Student: The target is a TGS domain protein from unclassified Candidatus Bathyarchaeota: MFKILNMIRVYTKEPGEREPSSKPFILRKDTTIMDLARQIHSDFYENFSYAKVWSKRLPFSPQKVGPAFILEDGDVVEIHTK

The starting antibody Fv, numbered sequentially along each chain, is: VH: QVQLTESGPGLVAPSQSLSITCTVSGFSLTDYSVHWVRQPPGKGLEWLVVIRVTGITHYNSALKSRLSISKDNSKSQVFLKMNSLQTDDTAMYYCARNNVMDYWGQGTTLTVSS VL: DIELTQSPATLSVTPGDSVSLSCRASQSIDGSLHWYQQKSHESPRLLIKYALQSLSGIPSRFSGSGSGTDFTLSINSVETEDFGMYFCQQNYNFTLTFGGGTKLEIK

Predicted starting complex, target first:
Amino acid sequence: MFKILNMIRVYTKEPGEREPSSKPFILRKDTTIMDLARQIHSDFYENFSYAKVWSKRLPFSPQKVGPAFILEDGDVVEIHTK
Amino acid sequence: QVQLTESGPGLVAPSQSLSITCTVSGFSLTDYSVHWVRQPPGKGLEWLVVIRVTGITHYNSALKSRLSISKDNSKSQVFLKMNSLQTDDTAMYYCARNNVMDYWGQGTTLTVSS
Amino acid sequence: DIELTQSPATLSVTPGDSVSLSCRASQSIDGSLHWYQQKSHESPRLLIKYALQSLSGIPSRFSGSGSGTDFTLSINSVETEDFGMYFCQQNYNFTLTFGGGTKLEIK
Repeated sequence: MFKILNMIRVYTKEPGEREPSSKPFILRKDTTIMDLARQIHSDFYENFSYAKVWSKRLPFSPQKVGPAFILEDGDVVEIHTK
Repeated sequence: QVQLTESGPGLVAPSQSLSITCTVSGFSLTDYSVHWVRQPPGKGLEWLVVIRVTGITHYNSALKSRLSISKDNSKSQVFLKMNSLQTDDTAMYYCARNNVMDYWGQGTTLTVSS
Repeated sequence: DIELTQSPATLSVTPGDSVSLSCRASQSIDGSLHWYQQKSHESPRLLIKYALQSLSGIPSRFSGSGSGTDFTLSINSVETEDFGMYFCQQNYNFTLTFGGGTKLEIK
């Protein structure tokens, strides 16, 4: 297994689906929701509305978070567009 | 175990530059961002700047032209510089860890006076 | 920048009273609002993160509520050690801001 220095695994979930993606995005540490949106597709970045995140560090999951939310290893993200 | 400690000159004359250092222990600067926050005597908290784990920075828009931040991950140190000091820059200067500032230093006082 | 307006500026209370401190954001920040306590001559201390979650070691009399633009910190049965300043702070966008603070003082 890769022990990739300063990398995190973030899974995506499409609105309306029960399961997150089986394959994660491999991102640098300190990657934000907006950075992820851009990497998925420019439409997600340009039409961003909000994201829902499942994360161990949140008081409950999922929670709506803003564009500057910094992702951590194992987070699941559902991006919602306008 | 997590500690942040600010150190600085204490007293500086107007128009000169400030350099203050935040030394951290109990965590790595490759894992957590560090923020600078100041508090003038008897007043509220003013966020100044963050340096993110990757080195990306974001500045308070009103102070951006006078501030710079850098870090040395191997020395566990974060450096704040502020140019063109005036008397209203007199404040307690804190460094704090993370996007939700879960740990704060004890602060260092800067007095800007002739 | 997202402006945070705290009210009232000062609350004068007797120990045992229950109080609510208000923080209002100039735009929706969803749940990205955090509360700090600062006692005299001390550094700020994080009490509540993401509007609702009390940190470990924070007395249960402190609770947070709200989302969007209107947020509240509640203290049930204020104790003498609770007097001091309370600040809200947002990290919704890349430029963080604090509210102006509420002073909780003995009546």

Every structure and effect here comes from a prediction model, and nothing is measured in a lab.

What happens with VL Y50V and VL Y92F together?

Tutor: The mutant ranks lower, so the start remains the parent sequence. VL Y50 lies against target L58, P59 and F69, and VL Y92 against G66 and P67. The mutant has no reliable pose, so contacts cannot explain the drop.

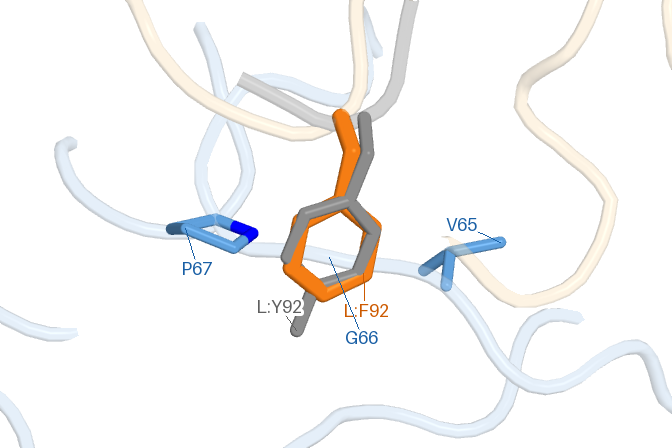
VL Y92F near target V65, G66 and P67, with the old side chain gray, the new one orange and the target blue. Only one of the repeated predictions is pictured each time, with dashes for its possible hydrogen bonds; a bond that most other predictions lack is treated as absent in the text.

Student: What about VH V53I, VL D30M and VL Y92F?

Tutor: Predicted affinity increases, and this becomes the parent sequence. In CDR-H2, I53 reaches target K29 as well as D30. In CDR-L1, M30 keeps target K64 and adds target Y50. In CDR-L3, F92 adds V65 and retains its backbone hydrogen bond with A68. Broader nonpolar contact probably helps, though no single mutation can take the credit.

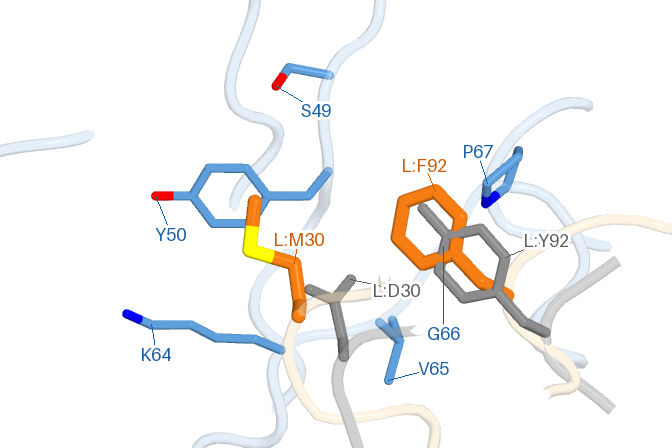
VL Y92F and D30M beside target S49, Y50 and K64 through P67.

Student: And VH D31Y, R52Y and I53V?

Tutor: The mutant ranks far lower. VH D31 and R52 form salt bridges with target K29 and D30 respectively, and neutral tyrosines can make neither. Y52 rests against D30 and I70, while V53 loses K29. New hydrogen bonds to D30 apparently fail to replace the charge pairs.

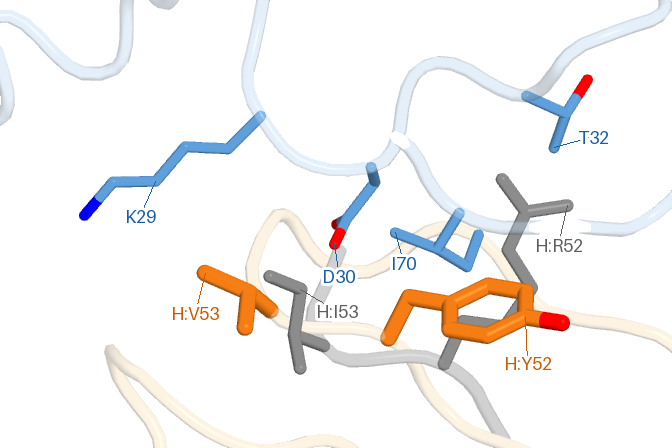
VH R52Y and I53V with target K29, D30, T32 and I70.

Student: How do VL S32W and F92Y fare?

Tutor: The modelled interface deteriorates sharply. Where S32 only grazes the target, W32 meets V65 and F69 and hydrogen-bonds to the K64 backbone. But Y92 loses V65 and the A68 bond, and VL Y50 loses Q63 and F69. The bulky tryptophan may crowd its neighbors.

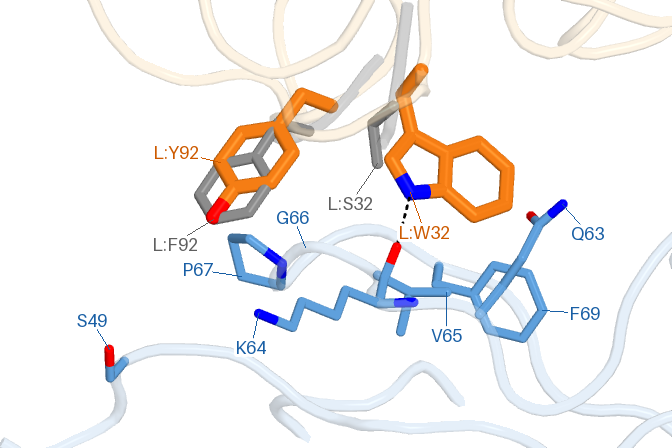
VL F92Y and S32W among target S49, Q63 through P67, and F69.

Student: Suppose VL F92Y comes with VL M30F instead?

Tutor: Predicted affinity is about unchanged, and the parent sequence stays. F30 touches target Y50 and K64, as methionine does. Y92 covers V65 through P67 and trades the A68 bond for one to the S49 backbone. Tyrosine seems tolerable here, casting more suspicion on the tryptophan.

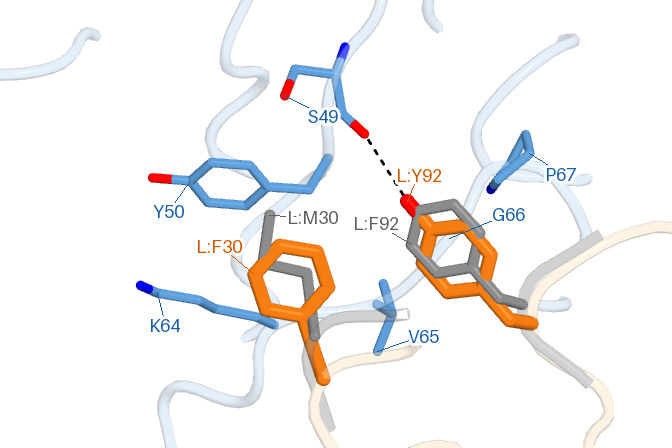
VL F92Y and M30F near target S49, Y50 and K64 through P67.

Student: What does VL F94V do alone?

Tutor: Its predicted effect is negative. F94 in CDR-L3 spans target T32, P67 and A68, whereas valine reaches only A68. It is also hydrophobic, so the shortfall is probably size and shape.

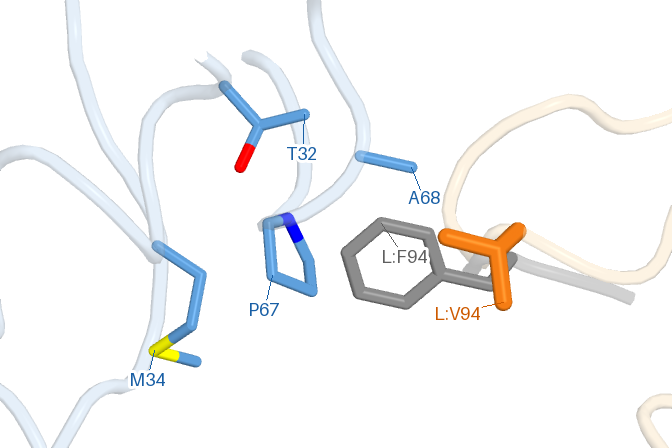
VL F94V facing target T32, M34, P67 and A68.

Student: And VL F92N with F94H?

Tutor: That pair ranks lower. N92 keeps the backbone bond with A68 but gives up V65 through P67, and H94 retains only A68. Smaller, polar side chains appear to suit this largely nonpolar patch poorly.

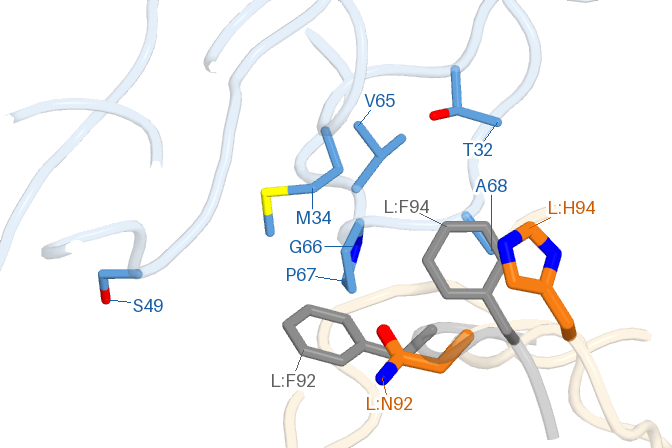
VL F92N and F94H around target T32, M34, S49 and V65 through A68.

Student: What comes of VL G31A, Y50N and F92I?

Tutor: Predicted affinity decreases greatly. A31, like glycine, hardly meets the target. N50 loses Q63 and only brushes F69, and I92 loses V65 and P67. The pose also moves, breaking the salt bridge from VH D31 to target K29, so the damage may extend beyond the mutated sites.

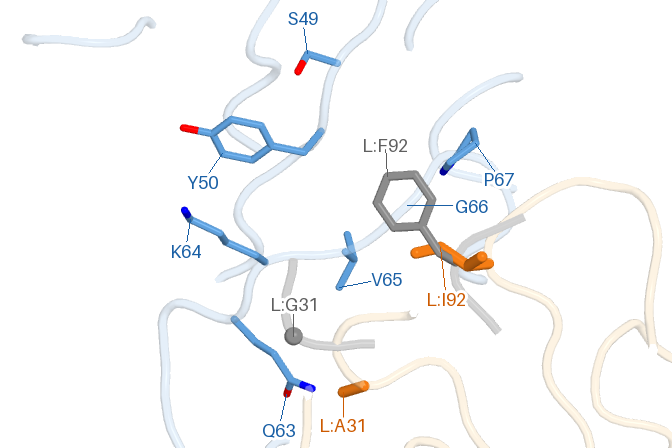
VL F92I and G31A beside target S49, Y50 and Q63 through P67.

Student: How about VH I56G, VH N99I and VL F92L?

Tutor: The modelled interface deteriorates. VH position 56 has no lasting contact either way, and I99 in CDR-H3 settles against target I70. L92, however, loses V65 through P67. The binder shifts, and VH R52 pairs with target D35 instead of D30, evidently not enough to compensate.

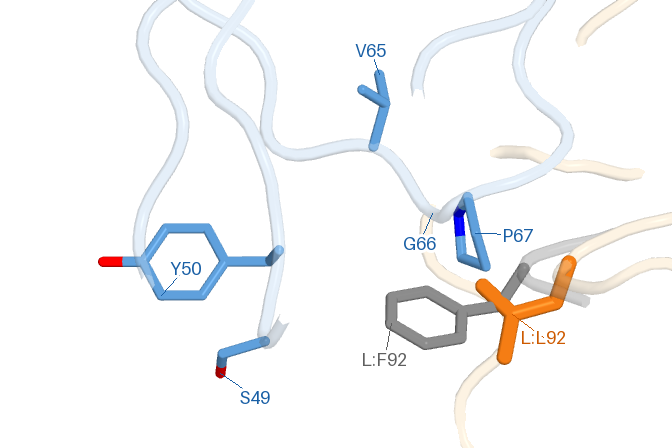
VL F92L with target S49, Y50, V65, G66 and P67.

Student: And VH T54P with VL F92M?

Tutor: The predicted effect is strongly negative. VH T54 hydrogen-bonds to target D30, while proline, which cannot donate such a bond, loses contact. M92 drops V65 and P67. The pose changes again, costing VH D31 its K29 salt bridge. Either mutation could be responsible.

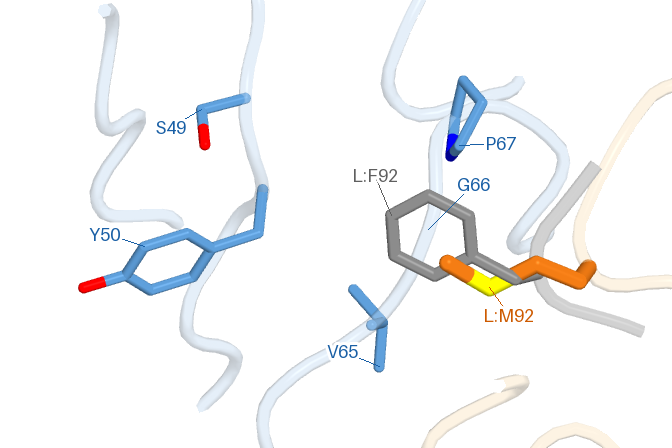
VL F92M near target S49, Y50, V65, G66 and P67.

Student: What about VL N93V and F94K?

Tutor: This mutant ranks lower. Position 93 only skims target P67 and A68 with either side chain. K94 loses T32 and P67 and scarcely reaches A68, making the missing ring the likelier cause.

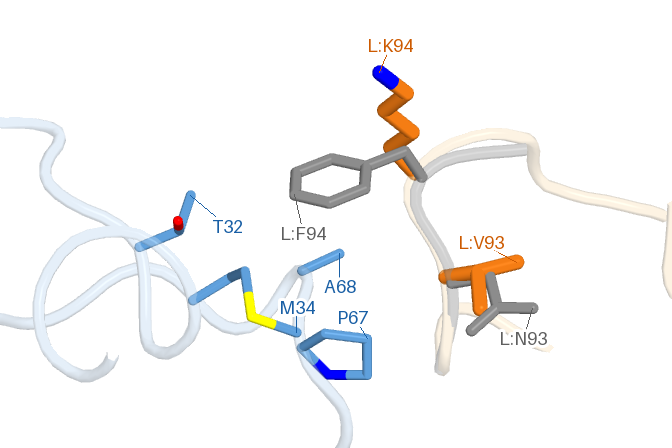
VL F94K and N93V opposite target T32, M34, P67 and A68.

Student: What happens with VH I53H, VL Q53Y and VL F94Q?

Tutor: Predicted affinity decreases steeply. The mutations replace the isoleucine against target K29 and D30, a glutamine near F60, and the ring over T32, P67 and A68. No dependable pose emerges, so the cause stays open.

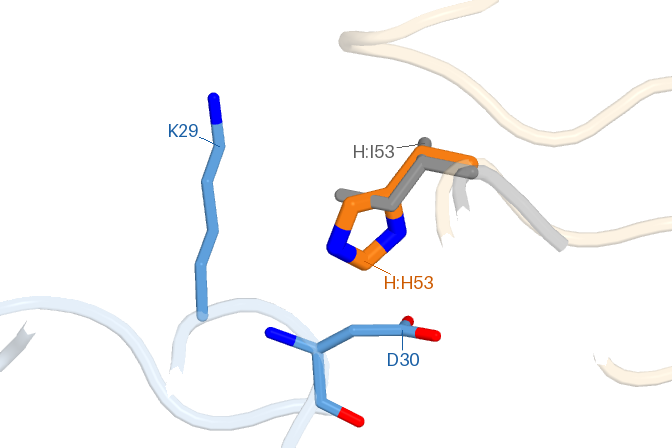
VH I53H, laid onto the parent's pose, by target K29 and D30.

Student: And VL Y50V by itself?

Tutor: The modelled interface improves, giving a new parent sequence. In CDR-L2, tyrosine touches target Q63 and F69, while valine keeps Q63 and exchanges F69 for F60. A compact hydrophobe may fit better beside F60. Yet Y50V with Y92F ranks lower in the starting sequence, so the benefit seems to depend on VH I53, VL M30 or both.

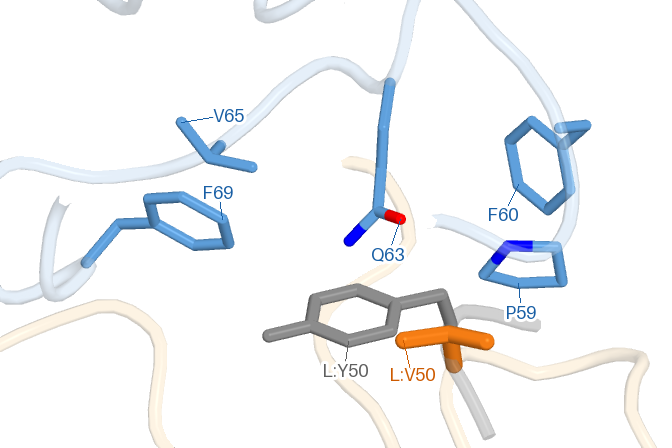
VL Y50V among target P59, F60, Q63, V65 and F69.

Student: What does VH R52T do?

Tutor: It ranks far lower, with no trustworthy pose. Arginine lies along target D30, forming a salt bridge and a hydrogen bond to its backbone. Short, neutral threonine is unlikely to do the same. As a lone mutation, it points clearly to R52 as an anchor.

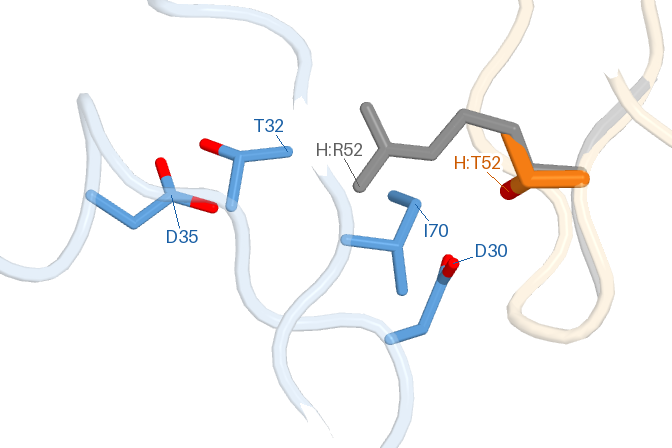
VH R52T, laid onto the parent's pose, with target D30, T32, D35 and I70.

Student: How do VL G31Q and A51V fare?

Tutor: Their predicted effect is positive, and both join the parent sequence. G31 is only just in reach of target K64, whereas glutamine hydrogen-bonds to that backbone and leans on F60. Position 51 makes no consistent contact before or after. Q31 is the likelier contributor, though V51 could act indirectly.

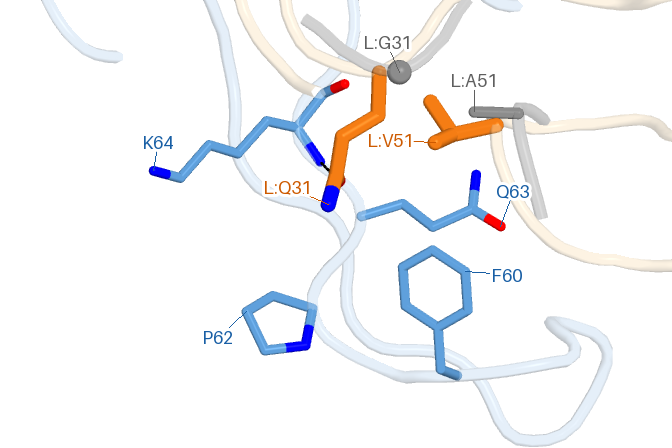
VL G31Q and A51V near target F60, P62, Q63 and K64.

Student: And VL F94Y?

Tutor: It ranks about level, so phenylalanine stays. F94 now covers target T32, M34, P67 and A68. Tyrosine gains a hydrogen bond to T32 but loses M34 and P67, apparently an even trade.

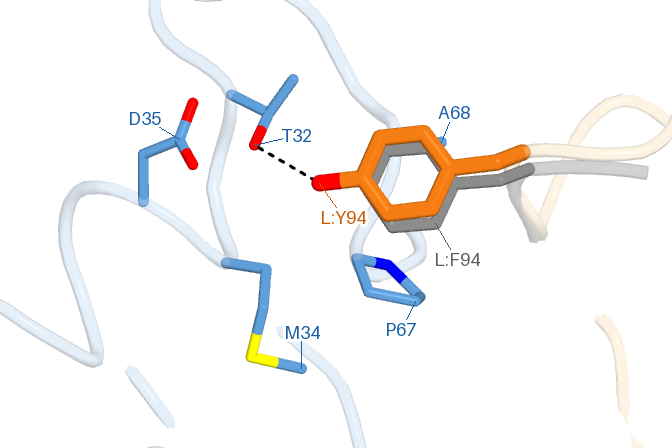
VL F94Y beside target T32, M34, D35, P67 and A68.

Student: What about VL L52I and F92P?

Tutor: The modelled interface deteriorates badly. I52 touches target F60 just as leucine does. P92 keeps the A68 bond but loses V65 through P67, and VL F94 loses T32 and M34. Proline may both remove a contact surface and distort CDR-L3.

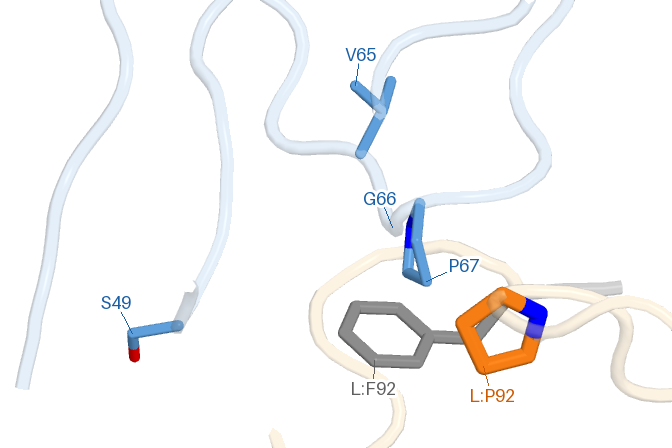
VL F92P with target S49, V65, G66 and P67.

Student: Which design comes out best?

Tutor: The one with VH V53I and VL D30M, G31Q, Y50V, A51V and Y92F. It ranks far higher than the start, with a confidently predicted interface: VH: QVQLTESGPGLVAPSQSLSITCTVSGFSLTDYSVHWVRQPPGKGLEWLVVIRITGITHYNSALKSRLSISKDNSKSQVFLKMNSLQTDDTAMYYCARNNVMDYWGQGTTLTVSS VL: DIELTQSPATLSVTPGDSVSLSCRASQSIMQSLHWYQQKSHESPRLLIKVVLQSLSGIPSRFSGSGSGTDFTLSINSVETEDFGMYFCQQNFNFTLTFGGGTKLEIK

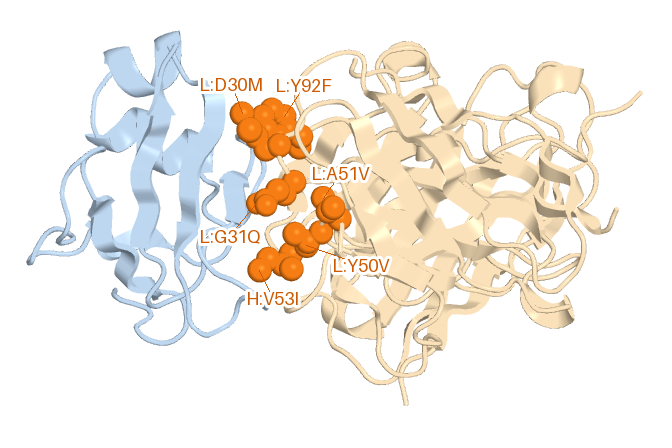
The final complex, with the target pale blue, the binder pale orange and side chains that differ from the start as orange spheres.

Student: So what does this target want from a binder?

Tutor: The predictions favor complementary charges at target K29 and D30, supplied by VH D31 and especially R52, with I53 and the hydrogen-bonding T54 alongside.

They also favor aromatic rings at VL 92, over target V65 through P67, and at VL 94, over T32, M34, P67 and A68. Phenylalanine serves at both, and tyrosine can be tolerated. A sizeable hydrophobe at VL 30 suits target Y50 and K64. Around target F60, they favor VL V50 in this background, L52, and a Q31 that also bonds to the K64 backbone.

They disfavor removing the VH charges or putting aliphatic or polar residues in place of the CDR-L3 rings. Tryptophan at VL 32 and proline at VH 54 also look risky, although those mutations, like every ring replacement at VL 92, appear only in combinations.